# Designing a minibinder for RNA polymerase subunit omega

The target is DNA-directed RNA polymerase subunit omega.

Target sequence: MARVTVQDAVEKIGNRFDLVLVAARRARQMQSGGKDALVPEENDKPTVIALREIEEGLITKDVLDARERQEQQEQEAAELAAVSSIMHNR

Starting binder: MSDELEREIRLIVKDIREEMVRRIEEVDSIDELRKLGKKIKKVIKDAGRFLMDIVEENDEGEPELRELVIEEIDNLSSYLREKIREKLEELED

Co-folded model of the target and the binder:
């Protein structure tokens, strides 16, 4: 029965080039980055899970970029706090 | 059903090819071309995995569709490598 159709995901993303890159990036997050799927996995491969997420509007290039910026900002804040603690001991 | 999947494979490869050629033609320096070449290799690798996963999900390993993906990705890689070489020669002149 129904599998995720590439056509439906393409219409959501806007073009096939971006679709491939977003789906691959998201699949790597789930496969090796420890991120949970946002839809039921249903025994699907990570790429197929990513396509279903894209179809539902849960994953876009902007969403992935925004999360990456937030994680980078949190890492930088943690590093600054660590340096500041060292400075206070002097 | 496999006719539609075959068409989607060809459309995805075509759209990737066209976008990469467009970016190659827009490059203004050898340094930018080298960086783009690395990105193109990653794009081709990502496309190959994406297409193979879709074929296996929808076709459960139909040999003809897997062979099509392999062939289309090899042709894409060869074509883009040649386009990069042509652009490099243009920039060196």
């Amino acid at each position: 029965m129904a599998r995720v159709t590439v056509q439906d995901a393409v219409e959501k993303i806007g073009n096939r080039f971006d679709l491939v890159l977003v789906a691959a990036r998201r699949a790597r997050q789930m496969q090796s980055g420890g991120k949970d799927a946002l839809v039921p996995e249903e025994n699907d491969k990570p790429t197929v899970i990513a396509l279903r997420e894209i179809e539902e509007g849960l994953i876009t290039k902007d969403v992935l970029d925004a999360r990456e910026r937030q994680e980078q900002q949190e890492q930088e804040a943690a590093e600054l706090a660590a340096v500041s603690s060292i400075m206070h001991n002097r | 059903m496999s006719d539609e999947l075959e068409r989607e494979i060809r459309l995805i490869v075509k759209d990737i090819r066209e976008e990469m050629v467009r970016r190659i033609e827009e490059v203004d320096s050898i340094d930018e071309l080298r960086k783009l070449g690395k990105k193109i290799k990653k794009v081709i690798k990502d496309a190959g995995r994406f297409l193979m996963d879709i074929v296996e999900e929808n076709d459960e390993g139909e040999p003809e569709l897997r062979e099509l993906v392999i062939e289309e990705i090899d042709n894409l890689s060869s074509y883009l490598r040649e386009k990069i070489r042509e652009k490099l020669e243009e920039l060196e002149d």

All structures and binding changes here are computed predictions, not observations.

## 1. R23L, D46N, A47D, E57M

Is this variant predicted to enhance, reduce or preserve affinity relative to the template, our best design so far? It sharply reduces predicted affinity, and its placement is uncertain.

In the template, Arg23 on binder helix 1 touches target Phe17. On helix 2, Asp46 forms a salt bridge with target Arg28, Ala47 grazes Val20, and Glu57 meets Val48. Neutralizing Asp46 or putting charge beside a valine could each be costly.

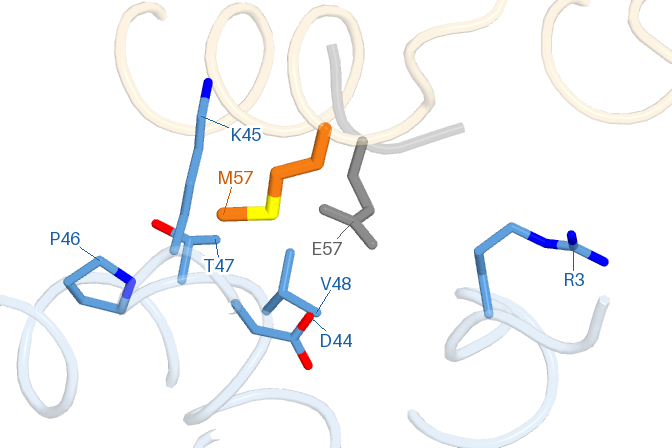
E57M, overlaid on the earlier pose near target Asp44 and Val48, with the old side chain gray, the new orange and the target blue. These views use one predicted model apiece and draw its polar contacts as dashes; the discussion ignores those that don't recur across predictions.

## 2. L11K, A47L, F50V, D53V

Is this variant an improvement or a regression? A large predicted regression.

Binder Phe50 covers target Leu19, Val20, Ala23, Thr47 and Leu51, whereas the smaller valine reaches only Val20. Val53 loses aspartate's salt bridge to target Lys45 and hydrogen bond to Thr47. Lys11 brings positive charge beside target Arg16. These changes probably outweigh Leu47's closer contact with Val20.

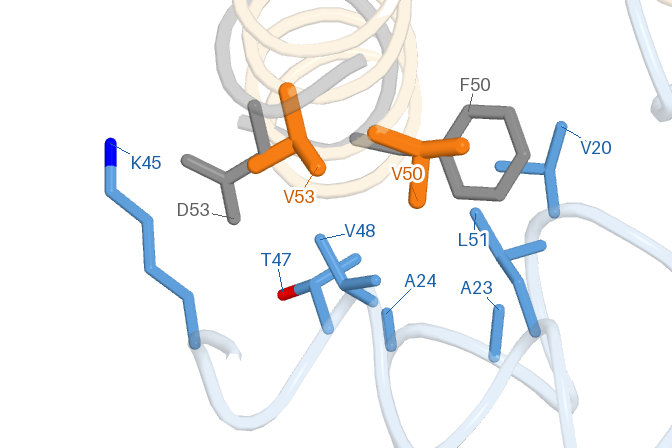
F50V and D53V near target Val20, Lys45, Thr47 and Leu51.

## 3. E8M, R23E

Does this pair make the binder bind better? No, predicted binding stays about the same, so the template stands.

Met8, on helix 1, keeps glutamate's contact with target Val6 but loses its salt bridge to Arg16. Glu23 lets go of target Phe17. Neither lost interaction appears essential.

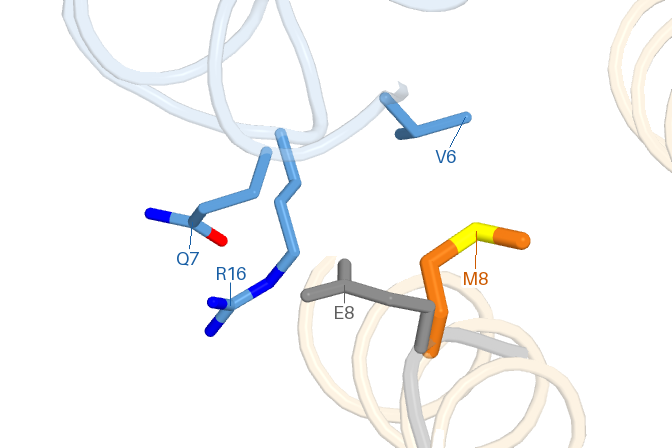
E8M beside target Val6, Gln7 and Arg16.

## 4. E8Q, R23A, F50Y, E56D

How does this variant fare? Predicted binding is severely impaired, with no reliable placement.

The previous variant tolerates changes at 8 and 23, so suspicion falls on helix 2. Tyr50 adds a hydroxyl where phenylalanine meets a largely nonpolar surface, and Asp56 shortens the side chain that pairs with target Lys45.

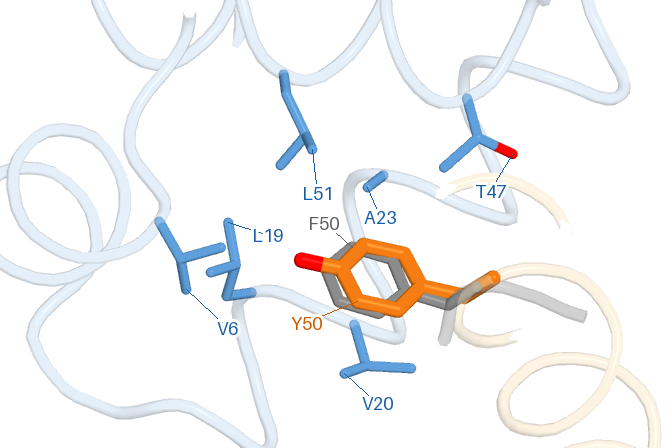
F50Y among target Leu19, Val20, Ala23, Thr47 and Leu51.

## 5. L11I, E19Y

What is the binding consequence of this pair? A steep predicted decline.

Ile11 only grazes target Arg16, which leucine contacts more fully. Tyr19, like glutamate, touches target Phe17, but binder Arg23 loses that ring. These modest changes do not explain so large a drop.

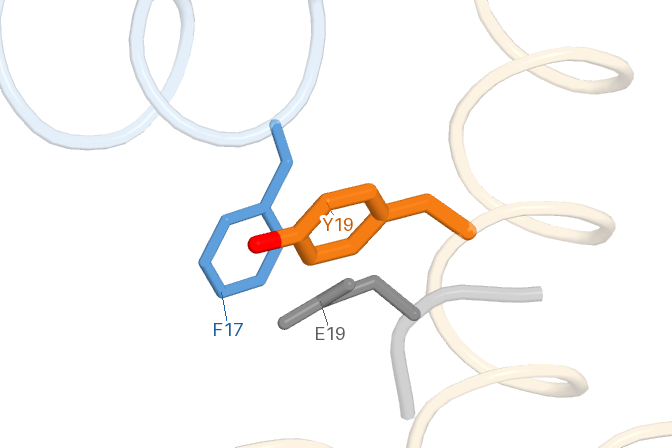
E19Y beside target Phe17.

## 6. L11Y, I12L, E19Q, E57L

Is this variant affinity-enhancing, affinity-reducing or neutral? Strongly affinity-reducing in the prediction, and its position on the target is unresolved.

It reshapes two binder residues that lie against target Arg16 and removes acids beside Phe17 and Val48. Losing negative charge may matter, but no single cause emerges.

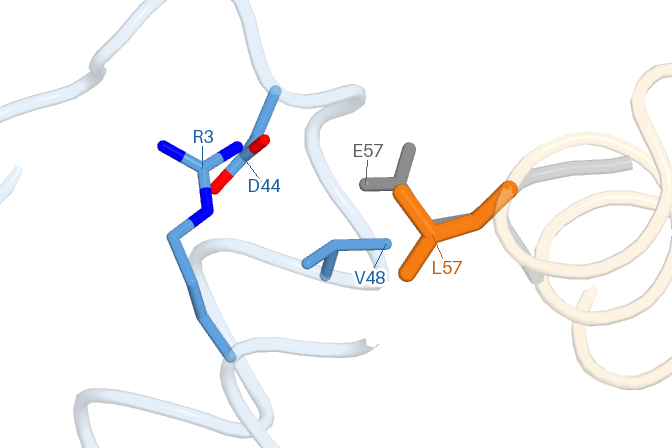
E57L near target Arg3, Asp44 and Val48.

## 7. E8G, L11Q

Does this pair improve on the template or fall behind? Its predicted binding falls far behind.

Gly8 gives up target Val6 and Arg16, while Gln11 still touches Arg16. Since Met8 manages without the salt bridge, likelier causes are lost nonpolar contact or glycine's tendency to loosen a helix.

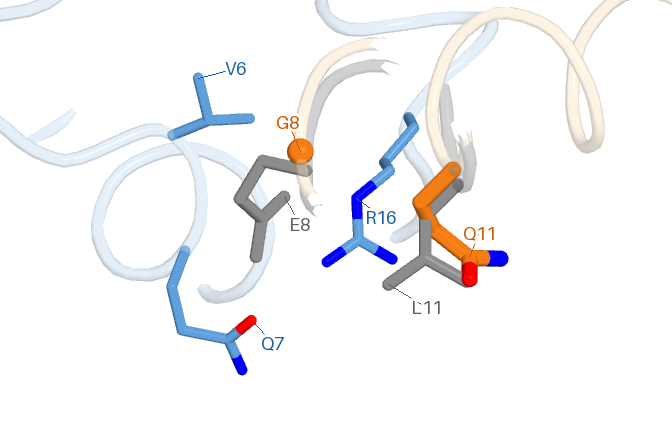
E8G and L11Q near target Val6, Gln7 and Arg16.

## 8. I12M, N58R

Do these substitutions strengthen binding? No, the variant is predicted to bind worse.

Met12 keeps isoleucine's contact with target Arg16 and also reaches Val20. Asn58, on helix 2, brushes target Arg3, but Arg58 finds no lasting partner, perhaps because like charges repel. Elsewhere, binder Glu57 gains a salt bridge to Arg3 and Val43 loses target Leu21.

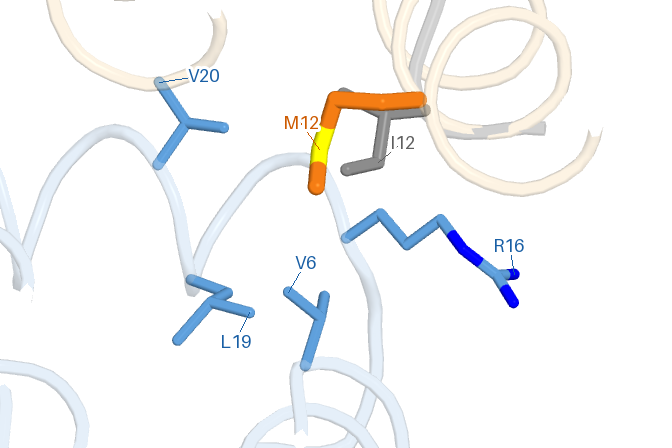
I12M near target Arg16 and Val20.

## 9. K42S, D53H, E56W, E57I

What happens to binding here? It is predicted to be badly impaired.

Ser42 removes a positive charge near target Arg28, and Ile57 keeps contact with Val48 while removing an acid near Asp44. However, His53 and Trp56 abolish both salt bridges to target Lys45, which probably outweighs that relief even though histidine still hydrogen-bonds to Thr47.

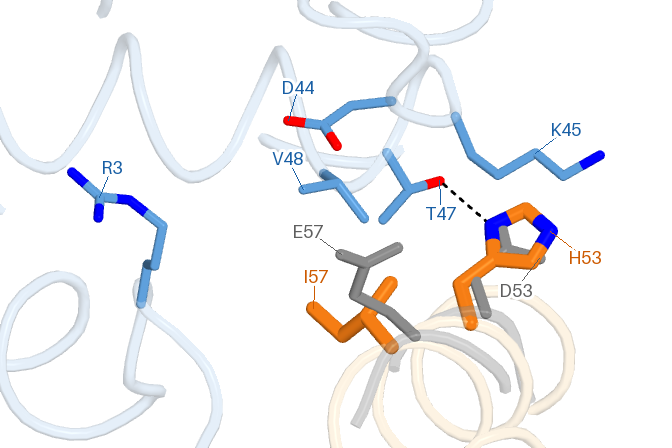
E57I and D53H near target Asp44, Lys45, Thr47 and Val48.

## 10. E8N, D53L, I54Y, E57L

What follows from these substitutions? Decline, a large predicted one, with no trustworthy model of the complex.

Leu53 cannot reproduce aspartate's polar bonds to target Lys45 and Thr47, and Tyr54 may crowd Leu51, which isoleucine touches. The acids at binder positions 8 and 57 also go, so the cause stays open.

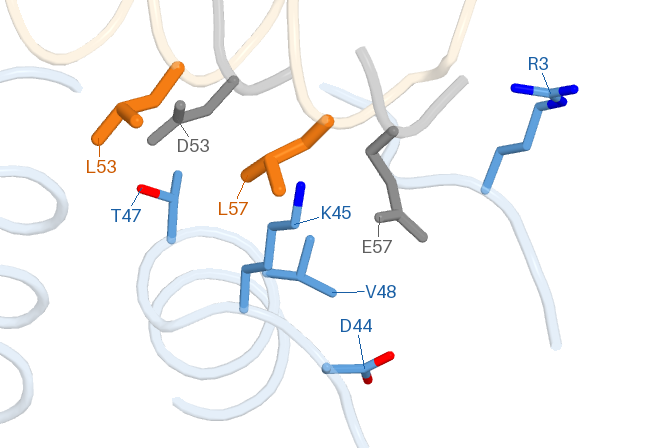
E57L and D53L near target Lys45, Thr47 and Val48.

## 11. L11F, I12T, K42R, F50L

Does this variant enhance affinity, reduce it or leave it alone? It is predicted to be roughly neutral, and the template stays.

Phe11 and Thr12 still meet target Arg16, and Arg42 remains near the like-charged Arg28. Leu50 retains target Val20 and Leu51, suggesting that an aromatic ring is optional. Binder Glu8 loses its salt bridge and Val43 loses Leu21, while Asn58 gains a hydrogen bond to the target's Val4 backbone.

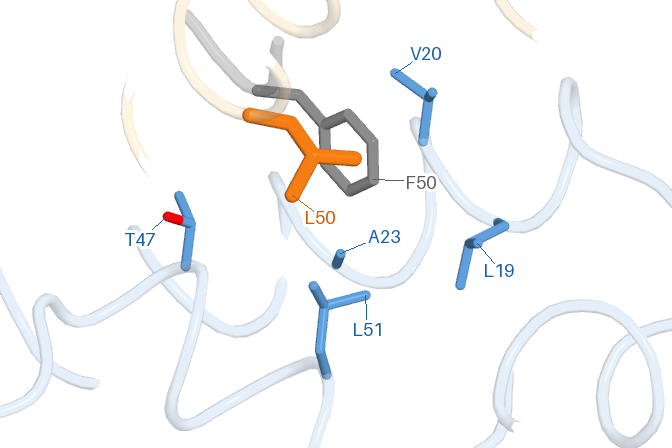
F50L near target Val20 and Leu51.

## 12. D15E, S29T, E57A, D93N

Is this an improvement or a regression? A predicted improvement, and all four substitutions enter the template.

On helix 1, the longer Glu15 keeps aspartate's salt bridge to target Arg16 and adds a hydrogen bond to its backbone. Ala57 only skims target Val4 and Val48 but removes the acid near Asp44. Binder Asn58 also bonds to Val4's backbone. Loop positions 29 and 93 make no lasting target contact, so 15 and 57 are the likelier contributors.

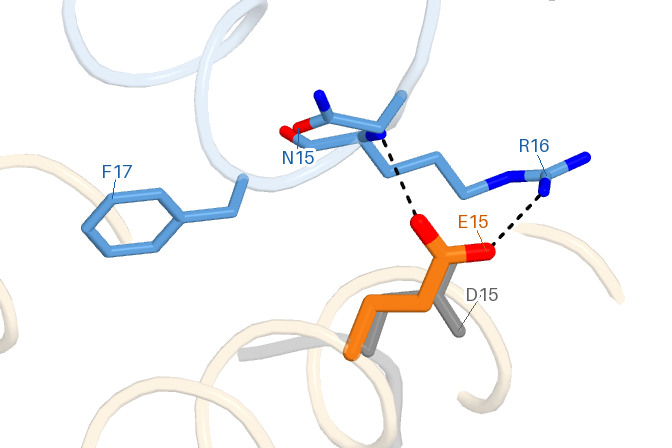
D15E beside target Asn15, Arg16 and Phe17.

## 13. F50I, N58M

Does this pair bind better than the new template? No, predicted binding is about level, and neither substitution is kept.

Ile50 touches target Val20, Ala23, Ala24 and Thr47, giving up Leu19 and Leu51. Met58 loses asparagine's hydrogen bonds with target Arg3 and Val4. A gain could be masking a loss, or both effects could be small.

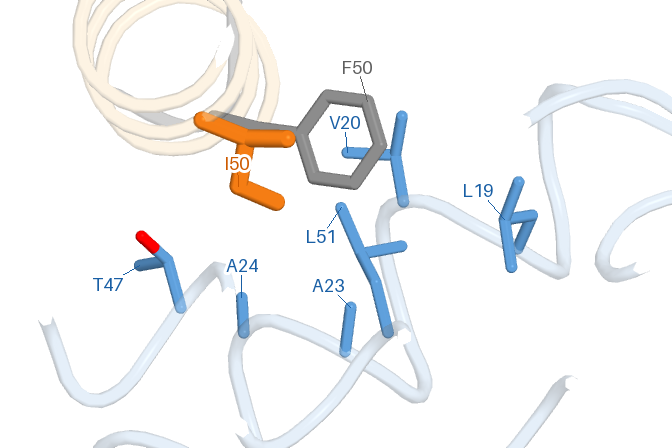
F50I among target Val20, Ala23, Ala24 and Thr47.

## 14. L11W, E19L, K42N, D53W

How does binding respond to this set? It is greatly impaired in the prediction, with no dependable placement.

Trp11 adds bulk beside target Arg16, Leu19 replaces the acid beside Phe17, and Asn42 removes a charge near Arg28. Trp53 cannot form a salt bridge with target Lys45, a plausible but unisolated cause.

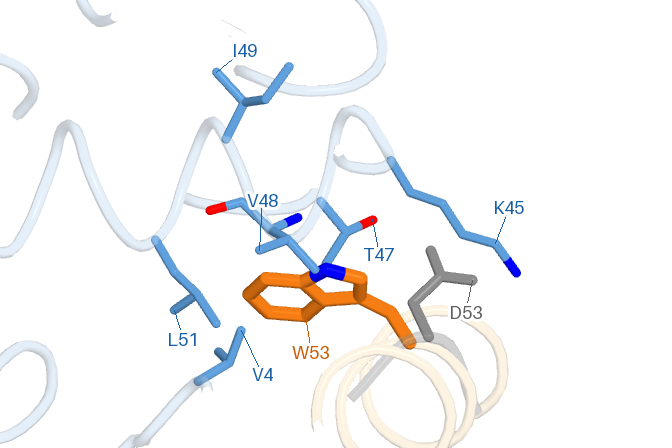
D53W, overlaid on the earlier pose near target Lys45, Thr47 and Val48.

## 15. I12M, F50I

What is the consequence of this combination? Improvement in predicted binding, so both substitutions join the template.

Met12 again reaches target Val20 as well as Arg16, while Ile50 narrows phenylalanine's footprint to Val20 and Thr47. Binder Ala47 also settles against Val20, and Glu4 and Leu5 engage target Ala2, although Val43 loses Leu21. A better fit around Val20 may explain the gain. Each substitution was previously paired with a replacement of Asn58, which may have hidden a benefit.

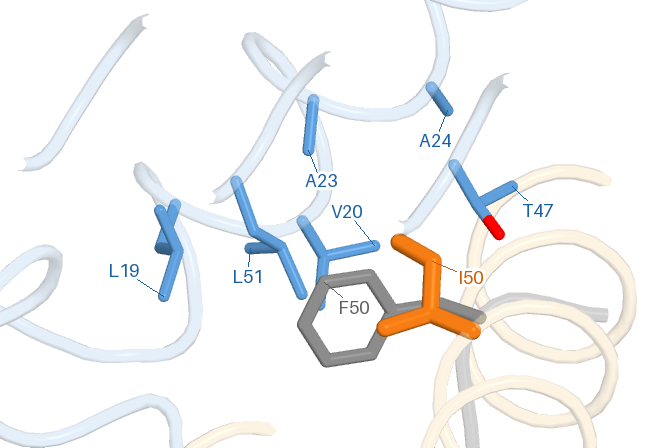
F50I near target Val20 and Thr47.

## 16. M12I, E19H, D53Y, I54V

Is this variant affinity-enhancing, affinity-reducing or neutral? Markedly affinity-reducing, the model predicts.

Ile12 retreats from target Val20, Tyr53 loses the polar bonds to Lys45 and Thr47, and Val54 trades Leu51 for Val6. His19 keeps touching target Phe17, but binder Arg23 does not, and the contacts with Ala2 vanish. The damage is probably shared.

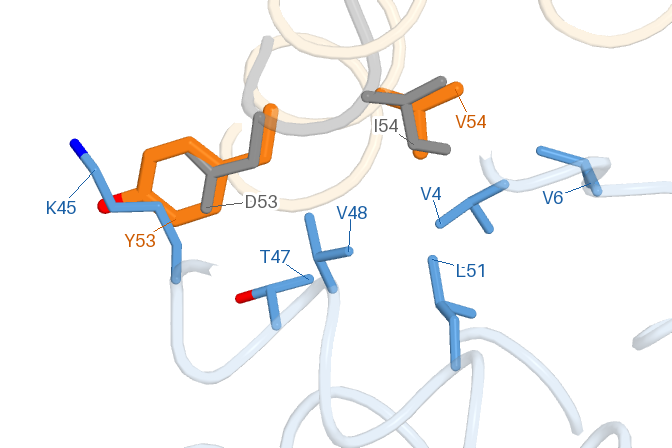
D53Y and I54V near target Val6, Lys45, Thr47 and Leu51.

## 17. E15D, D46I

Does this pair advance or regress? Predicted binding regresses, so the template stays.

Asp15 keeps the salt bridge to target Arg16 but loses the backbone hydrogen bond. Ile46 adds contact with target Val20 at the price of the Arg28 salt bridge. Binder Glu8 also loses Arg16, and Ile16 loses Phe17. The added nonpolar contact apparently cannot compensate.

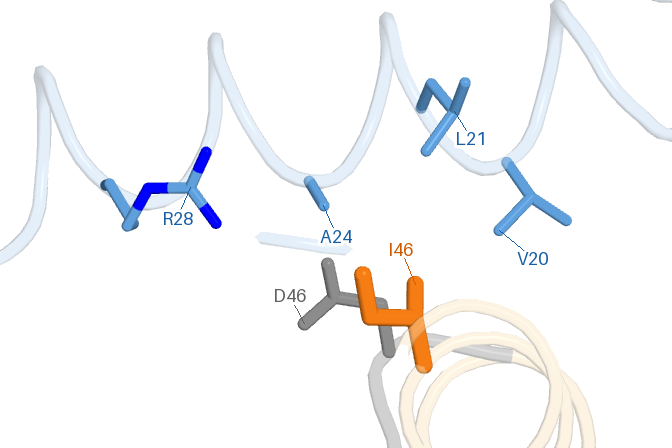
D46I near target Val20, Ala24 and Arg28.

## What the target wants

The best design comes from variant 15 and carries I12M, D15E, S29T, F50I, E57A and D93N. It is predicted to bind far better than the start, with a confidently modelled interface.

Final binder: MSDELEREIRLMVKEIREEMVRRIEEVDTIDELRKLGKKIKKVIKDAGRILMDIVEANDEGEPELRELVIEEIDNLSSYLREKIREKLEELEN

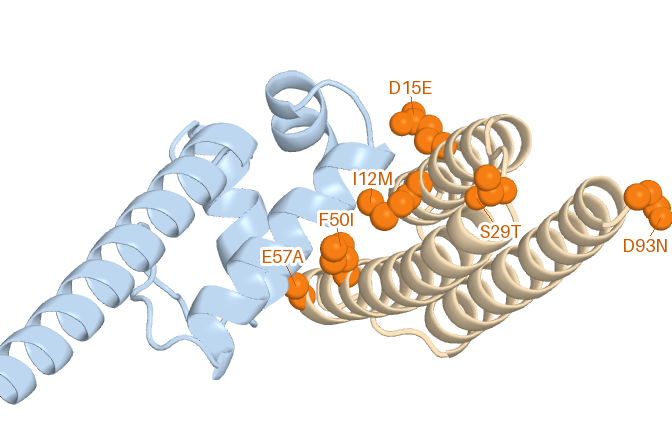
The final complex, with the target pale blue, the binder pale orange and side chains changed from the start as orange spheres.

The predictions favor nonpolar side chains around target Val20: methionine at binder position 12 and isoleucine at 50, with Ala47 alongside. Phenylalanine and leucine also appear workable at 50. Binder Ile16, Met20 and Val43 cover target Phe17, and Ile54 meets Leu51.

They also favor acids facing the target's positive charges: Glu15 for Arg16, Asp46 for Arg28, and Asp53 and Glu56 for Lys45. Small, uncharged Ala57 and hydrogen-bonding Asn58 suit the target's N-terminal loop.

The predictions discourage replacing Asp53 or Glu19, since every variant doing so falls far behind. They also argue against valine or tyrosine at 50, glycine at 8, and added positive charge at 11 or 58. Every variant combines substitutions, so these preferences remain inferences.